# Mutating a nanobody against ribosomal protein bS20

The target is bS20, an RNA-binding protein of the small ribosomal subunit, from a bacterium of the PVC group. The site is a largely helical surface where many arginines lie among hydrophobic and acidic residues.

Target sequence: MPNLKGAKKRMRSSLRKREQNKGVSSKVKTLRREAMETLESGTDEKRDEVYRAYCSALDRAAKKGVIKKNTASRRKRRMAERIRRVGA

Starting nanobody (VHH): QVQLQESGGGLVQPGGSLRLSCAASGSISSRYYLGWYRQAPGKQREQVATITGGGKTNYADSVKGRFTISRDNAKNTVYLQMNSLKPEDTAVYYCNALRFGYDDSDDESWGQGTQVTVSS

In silico complex, binder last:
């Protein structure tokens, strides 16, 4: 019966970390979809708002190691290029 | 990747009208950003009009109020209605279709162009 508390604590901590990383990845995917939607039908103001949220989610994902920093930078640059193309 | 074919160009007098059509070989869903561009001899290609999947339009200042872009997704076609044509509108007109990819790949297609000549 020793270690039951320790095993239960480690199980809860592992589940919480897994859920946090899933949430970070899910938020990135959601904001990417929203950013893509604003390219198709958004106003310039909405497009800027969603872009900033997307960049913040990418930076958070990179900080947590869910994606590489170079991946986050490339995706921000690519979305900015798409926004510029639509505004032109 | 869709293939694009323009039609409707020709010779027209100043003040006249033309309607350009661009037929796509595949579905141009709401994910496609569509546009018309033009290039006159000795000049760089310039954007004339664009339309988003949601129907938001943008026009070059030189054509505002005279040109109208529209899309018919069911017919896989984009149009450019050109009214009050001027000699300065003389150019080859190109249709463009751009679909943004979720995995950092974009898909862009150009038509071969249709000549518009505005002259007496």
């Amino acid at each position: 019966m020793p270690n039951l508390k320790g095993a239960k604590k480690r199980m809860r901590s592992s589940l919480r970390k897994r859920e946090q990383n899933k949430g970070v990845s899910s938020k990135v995917k959601t904001l990417r979809r929203e950013a893509m939607e604003t390219l198709e039908s958004g106003t310039d103001e909405k497009r800027d708002e969603v872009y900033r949220a997307y960049c913040s989610a990418l930076d958070r994902a990179a900080k947590k190691g869910v994606i590489k920093k170079n991946t986050a930078s490339r995706r921000k640059r690519r979305m900015a290029e798409r926004i510029r193309r639509v505004g032109a | 990747q869709v293939q694009l074919q323009e039609s409707g160009g020709g010779l027209v007098q100043p003040g006249g009208s033309l309607r350009l059509s661009c037929a796509a070989s595949g579905s141009i869903s709401s994910r496609y950003y569509l546009g018309w561009y033009r290039q006159a001899p000795g000049k760089q290609r310039e954007q004339v009009a664009t339309i988003t999947g949601g129907g938001k339009t943008n026009y070059a200042d030189s054509v505002k109020g005279r040109f109208t872009i529209s899309r018919d997704n069911a017919k896989n076609t984009v149009y450019l209605q050109m009214n009050s044509l001027k000699p300065e509108d003389t150019a080859v007109y190109y249709c463009n279709a751009l679909r943004f990819g979720y995995d950092d790949s974009d898909d862009e297609s150009w038509g071969q162009g249709t000549q518009v000549t505005v002259s007496s």

All structures and binding outcomes here come from computation rather than experiment. Numbering is sequential along each chain, not by an antibody scheme. Target residues are identified as such, and all others belong to the nanobody, whose binding loops are CDR1 to CDR3.

Each step mutates the current lead and is compared with it. Initially this is the starting design, which cannot be placed reliably on the target, so its contacts are unknown.

## 1. Tyr102Phe

This mutation removes the hydroxyl from a CDR3 aromatic ring. Predicted binding is about the same, and the mutation is not kept. The nanobody's placement stays uncertain, so Phe102 cannot be assigned a partner.

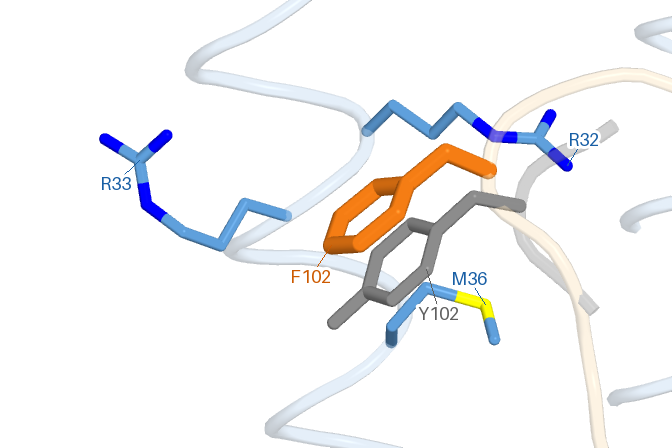
Tyr102Phe is shown with the old side chain in gray, the new one in orange, and target Arg32, Arg33 and Met36 in blue. The close-ups each come from a single predicted structure, whose polar contacts are dashed; the text follows the consensus of the predictions, so the two can differ.

## 2. Leu98Phe

A larger, aromatic side chain replaces leucine early in CDR3. Predicted affinity falls, and Leu98 stays. There are no dependable contacts to explain the loss.

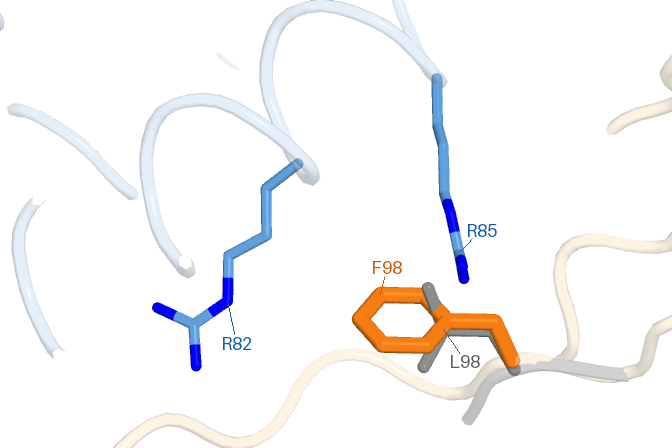
Leu98Phe appears with target Arg82 and Arg85, the old binder overlaid on the new pose.

## 3. Ser30Arg + Lys56Arg + Glu108Asn

One mutation in each CDR leaves the nanobody more positive overall. Predicted affinity is essentially unchanged, with the binding mode still unresolved, and the current lead stands.

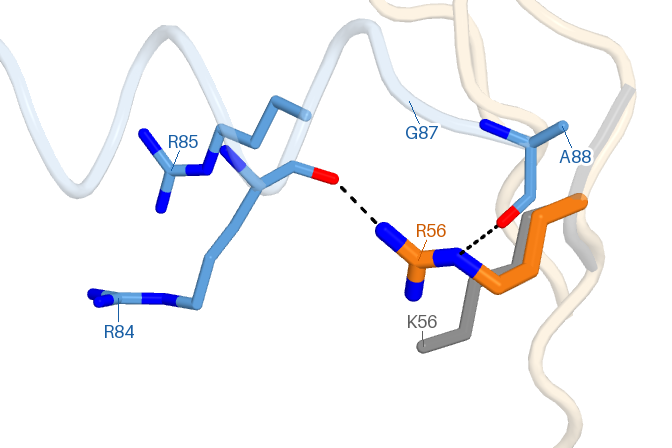
Lys56Arg appears with target Arg84, Arg85 and Ala88, the old binder overlaid on the new pose.

## 4. Leu98Ile + Tyr102Ile + Asp106Ile

Three CDR3 positions become isoleucine, removing a ring and a negative charge. The combination is expected to reduce affinity and is dropped. Without a reliable complex, the cause remains open.

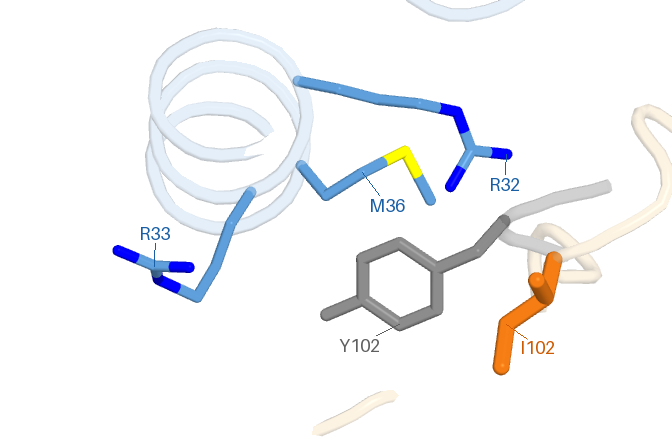
Tyr102Ile is drawn with target Arg32, Arg33 and Met36.

## 5. Tyr33Asp + Gly54Leu + Glu108Lys

CDR1 trades a ring for an acid, CDR2 loses a flexible glycine, and a CDR3 charge is reversed. Predicted binding is weaker, so none is retained. The placement is too uncertain to suggest why.

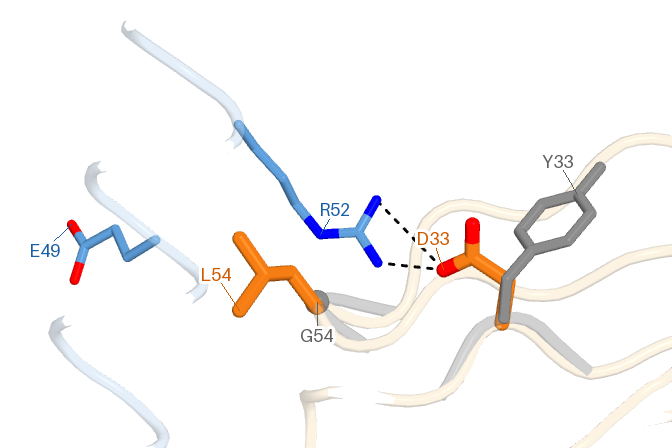
Tyr33Asp + Gly54Leu appears with target Glu49 and Arg52, the old binder superposed on the new pose.

## 6. Gly53Asp + Gly101Lys

Glycines in CDR2 and CDR3 acquire oppositely charged side chains. Predicted affinity holds roughly level, no defined interface emerges, and both glycines remain in the current lead.

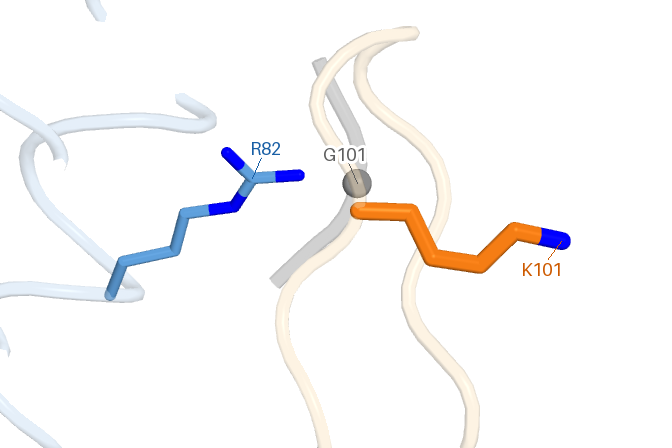
Gly101Lys is shown with target Arg82.

## 7. Tyr33Gly + Tyr102Leu + Ser105Glu

This step removes rings from CDR1 and CDR3 and adds an acid to CDR3. Predicted affinity falls, and the set is discarded. The modelled complex is again too doubtful to interpret.

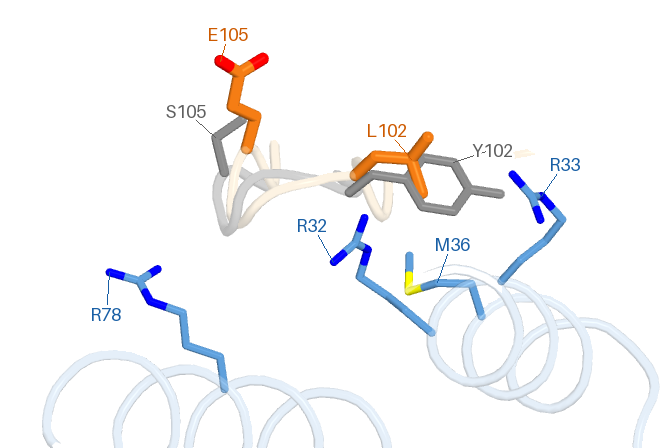
Tyr102Leu + Ser105Glu is drawn with target Arg32, Arg33, Met36 and Arg78.

## 8. Ser30Glu + Phe100Gly + Tyr102Ser

CDR1 gains an acid while two CDR3 aromatics give way to small residues. Predicted binding hardly changes, and the current lead is kept. This variant can be placed, but Gly100 only grazes target Met36 and Arg82, Ser102 brushes target Arg32, and Glu30 has no consistent partner. Such sparse contact probably adds little.

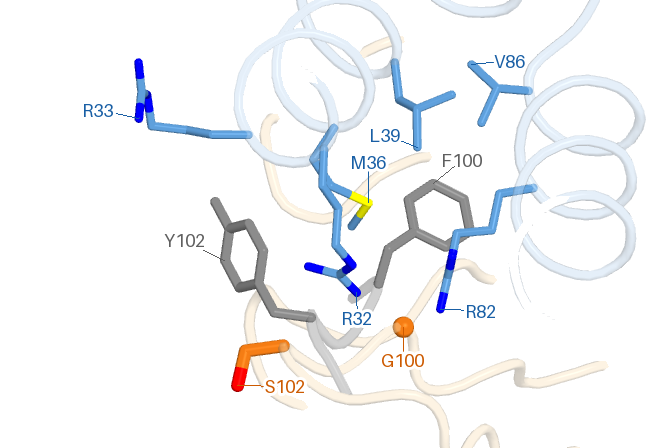
Phe100Gly + Tyr102Ser is shown with target Arg32, Met36, Leu39, Arg82 and Val86.

## 9. Arg31Tyr + Thr52Tyr + Asn96Trp

Each CDR receives a bulky aromatic in place of a polar or charged residue. These mutations are expected to reduce affinity and are set aside. No trustworthy contacts account for the result.

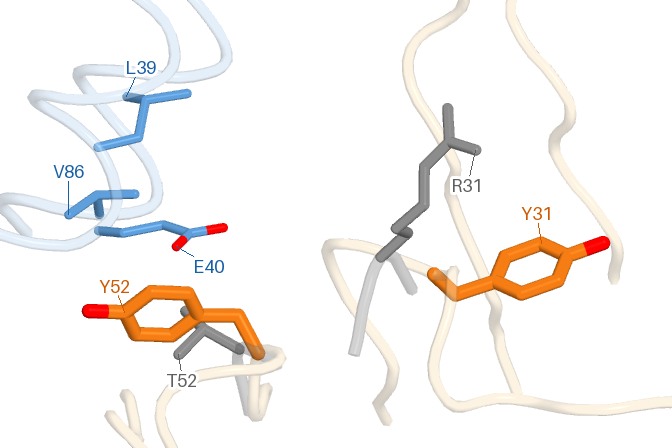
Arg31Tyr + Thr52Tyr appears with target Leu39, Glu40 and Val86, the old binder superposed on the new pose.

## 10. Thr52Ala + Leu98Ile

CDR2 loses a hydroxyl, and a CDR3 side chain now branches closer to the backbone. Predicted affinity stays about level, so neither mutation is adopted. Ile98 rests against target Arg85 and Ala52 makes no lasting contact, which does not explain the lack of change.

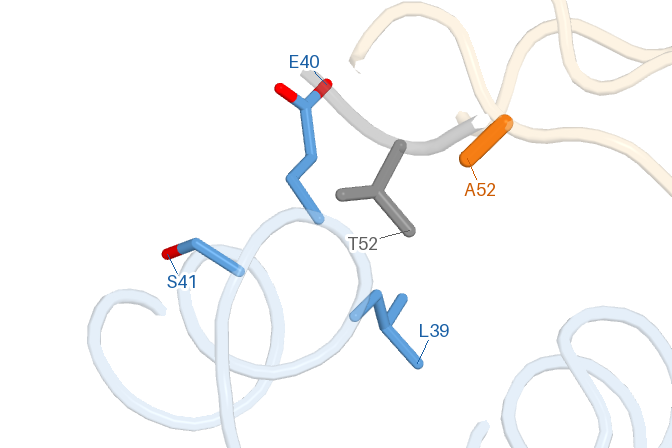
Thr52Ala is drawn with target Leu39, Glu40 and Ser41.

## 11. Tyr33Phe

Tyr33 in CDR1, which has no assignable contacts, loses its hydroxyl. Predicted binding is much stronger, and this variant becomes the current lead.

The nanobody now adopts a defined position, with Phe33 against target Arg85 and Val86. A nonpolar ring suits valine and the hydrocarbon stretch of arginine, where a hydroxyl may be costly to bury. The losses with aspartate and glycine here (steps 5 and 7) also fit a need for the ring, although other mutations accompany them.

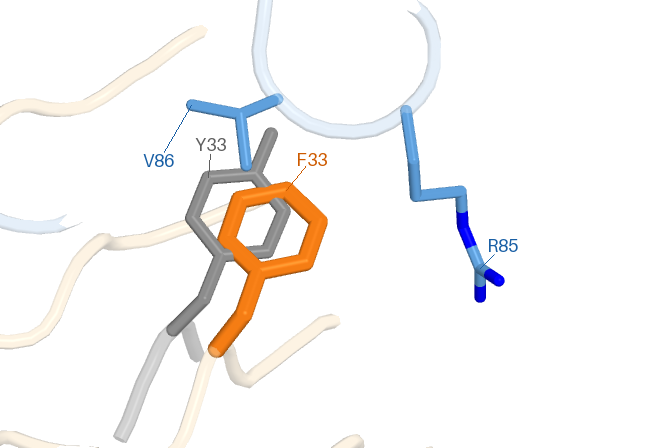
Tyr33Phe is shown with target Arg85 and Val86.

## 12. Leu98Ile

Leu98, which lies against target Arg85 in the current lead, changes to isoleucine on its own. Predicted affinity falls, and leucine is retained.

Ile98 still meets target Arg85, but Phe33 leaves that residue and picks up target Leu39 and Glu40. Thr52 and Gly54 lose their hydrogen bonds to the backbone of target Glu40, while Thr50 gains one to that of target Arg85. The altered branching seems to shift the interface at a net cost to CDR2. That cost may be hidden in step 10, where the parent has no defined interface to disturb.

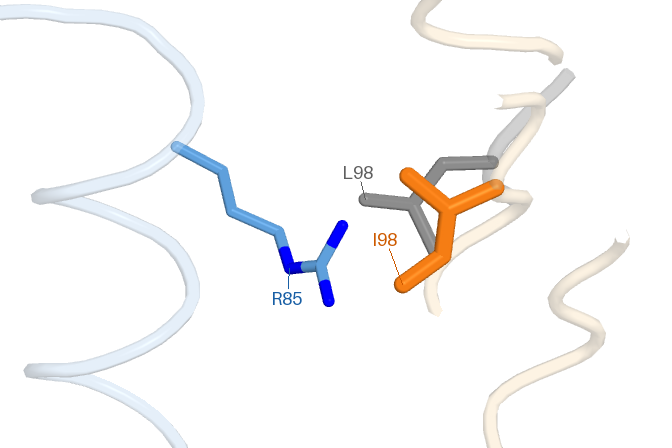
Leu98Ile is drawn with target Arg85.

## 13. Asn96Lys + Phe100Ile + Gly101Ala

In CDR3, Asn96 hydrogen-bonds to target Arg85, and Phe100 nestles among target Met36, Leu39, Arg82 and Val86. The Gly101 backbone hydrogen-bonds to target Arg32 and Arg82. Replacing all three is expected to reduce affinity sharply, and the current lead stands.

The variant no longer has a reliable placement. Lysine may repel target Arg85, isoleucine may fill the hydrophobic patch poorly, and alanine may restrict the loop, but these effects cannot be separated.

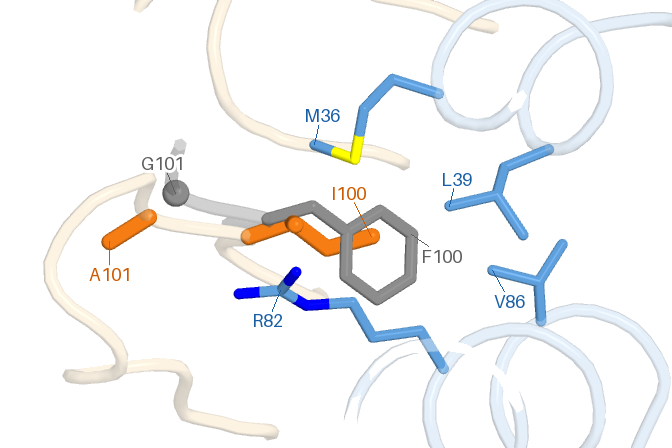
Phe100Ile + Gly101Ala is shown with target Met36, Leu39, Arg82 and Val86.

## 14. Gly101His + Tyr102Phe + Ser105Ala

Before these CDR3 mutations, the Gly101 backbone bonds to target Arg32 and Arg82, Tyr102 leans on target Met36, and Ser105 skims target Arg82. Predicted affinity rises, and all three mutations enter the current lead.

His101 keeps the backbone bond to target Arg82 only, Phe102 lies across target Lys29, Arg32 and Arg33, and Ala105 just reaches target Arg78. The ring plausibly benefits from the long hydrocarbon stems of these basic residues. However, no mutation is isolated here, and Tyr102Phe alone is neutral in the starting design.

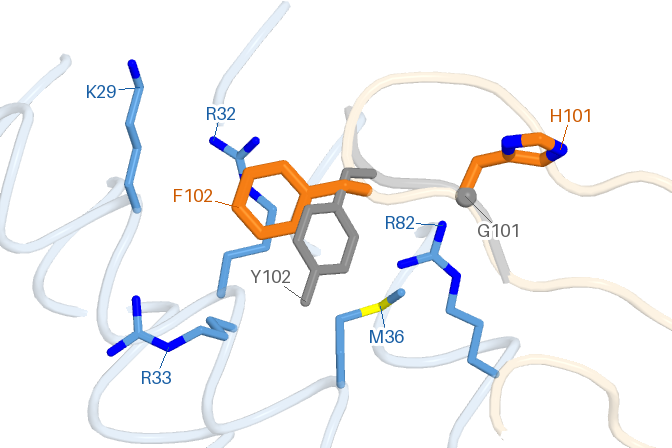
Gly101His + Tyr102Phe is drawn with target Lys29, Arg32, Arg33, Met36 and Arg82.

## 15. Ser30Leu + Phe33Lys + Asp104Asn

In CDR1, Ser30 hydrogen-bonds to target Glu40 and Phe33 covers target Arg85 and Val86. Asp104 in CDR3 has marginal contact with target Arg78 and Arg82. With the three replaced, predicted binding is far weaker, and the set is rejected.

The binding mode becomes uncertain again. A positive charge in place of the ring beside target Arg85 is a plausible cause, though losing the serine hydroxyl or the acid could also contribute.

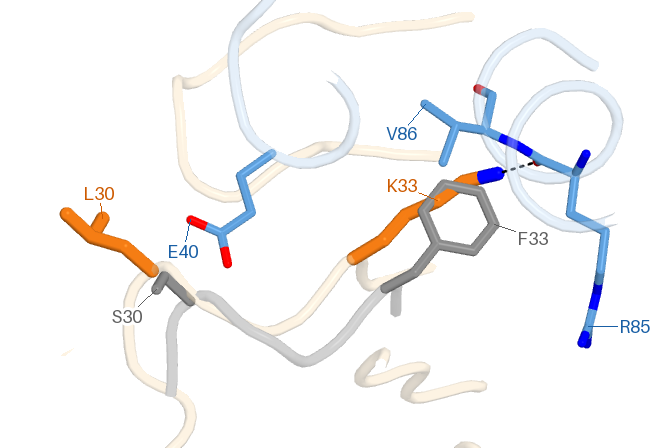
Ser30Leu + Phe33Lys is shown with target Glu40, Arg85 and Val86.

## 16. Ile28Phe + His101Arg

Ile28 in CDR1 has no regular target partner, while His101 in CDR3 bonds through its backbone to target Arg82. The pair of mutations is expected to enhance affinity and is carried forward.

Phe28 likewise lacks a partner and Arg101 keeps the same bond, so the changes lie elsewhere. Phe102 adds target Met36 as Phe100 releases it. Asp104 gains salt bridges to target Arg74 and Arg75, while Asp103 loses its bridges to target Arg32 and Arg75. CDR3 may be seated more favorably, but neither mutation can be credited alone.

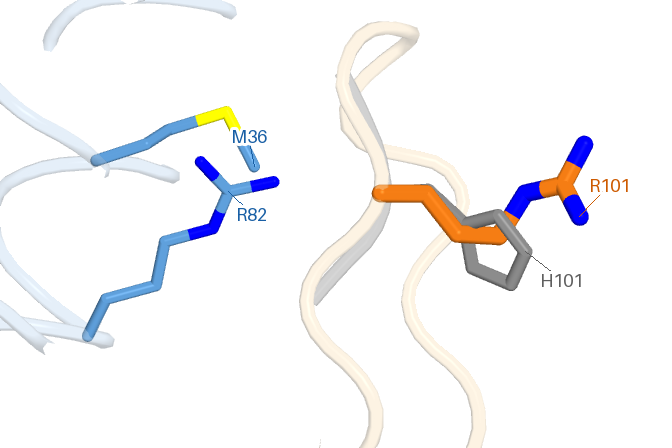
His101Arg is drawn with target Met36 and Arg82.

## 17. Asp104Tyr

Asp104 in CDR3 forms salt bridges with target Arg74, Arg75 and Arg78, also meeting the last through packing and a backbone hydrogen bond. With tyrosine here, predicted affinity falls steeply, so aspartate stays.

Tyr104 makes only glancing contact with target Arg78 and Arg82. Phe100 regains target Met36 and Asp103 bridges to target Arg32 again, but these apparently cannot replace a negative charge within the arginine cluster.

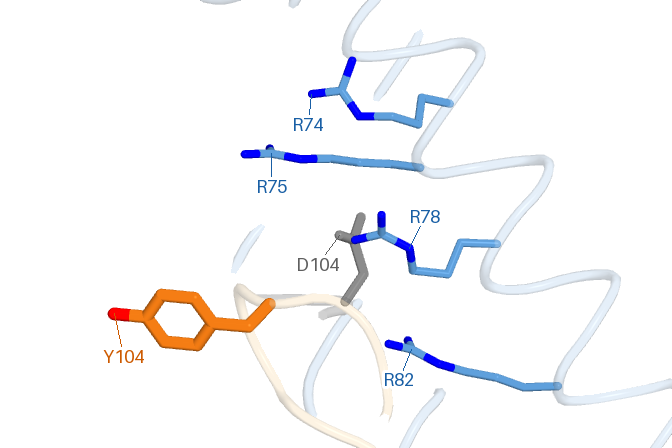
Asp104Tyr is shown with target Arg74, Arg75, Arg78 and Arg82.

## 18. Phe102Ile

Isoleucine replaces the CDR3 ring that spans target Lys29, Arg32, Arg33 and Met36. Predicted binding is much weaker, and Phe102 is kept.

Ile102 reaches only target Arg32. Asp104 also loses its bridges to target Arg74 and Arg75 and its packing against target Arg78, although Asp103 recovers a bridge to target Arg32. The broad ring probably both covers the helix and positions the neighboring part of the loop.

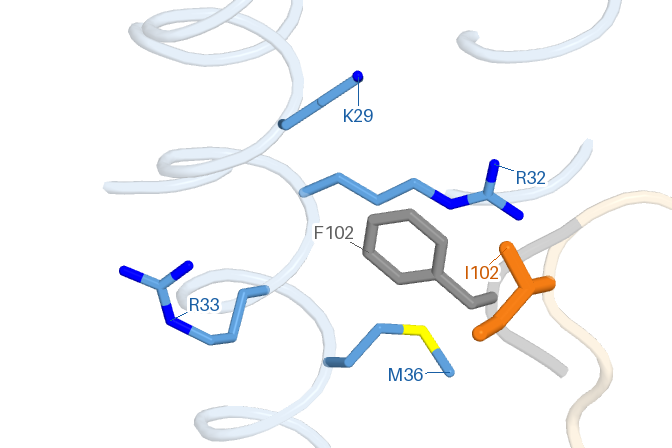
Phe102Ile is drawn with target Lys29, Arg32, Arg33 and Met36.

## The final design and what the target favors

The best design is that of step 16, which differs from the start by Ile28Phe + Tyr33Phe + Gly101Arg + Tyr102Phe + Ser105Ala. Its predicted binding is far stronger, and its interface is modelled with confidence.

Final sequence: QVQLQESGGGLVQPGGSLRLSCAASGSFSSRYFLGWYRQAPGKQREQVATITGGGKTNYADSVKGRFTISRDNAKNTVYLQMNSLKPEDTAVYYCNALRFRFDDADDESWGQGTQVTVSS

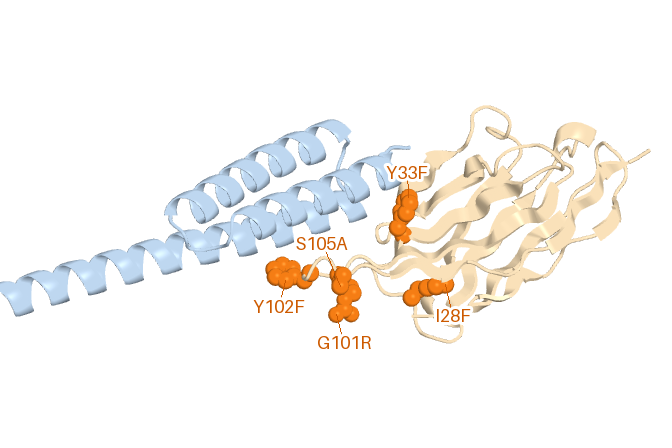
The whole final complex shows the target in pale blue and the nanobody in pale orange, with side chains that differ from the start as orange spheres.

The predictions favor nonpolar rings laid over the target's hydrophobic residues and arginine stems. Single mutations support phenylalanine at position 33, against target Arg85 and Val86, and at 102, across target Lys29, Arg32, Arg33 and Met36. They also favor leucine at 98, beside target Arg85. Phe100 contacts target Leu39, Arg82 and Val86, though it is never changed alone.

The predictions also favor acids facing the arginines, above all Asp104 at target Arg74, Arg75 and Arg78. Other modelled contacts are not tested individually. Asp106 and Glu108 pair with target Arg82 and Arg85, respectively, and Asn96 and framework Tyr37 hydrogen-bond to target Arg85. Target Glu40 takes a salt bridge from Arg31 and hydrogen bonds from Ser30, Thr52 and Gly54.

On this computed evidence, the things to avoid are a hydroxyl on the ring at 33 and probably a charge there, isoleucine at 98 or 102, and a bulky neutral residue in place of Asp104. Even conservative swaps deserve care, because they can shift contacts elsewhere in the interface.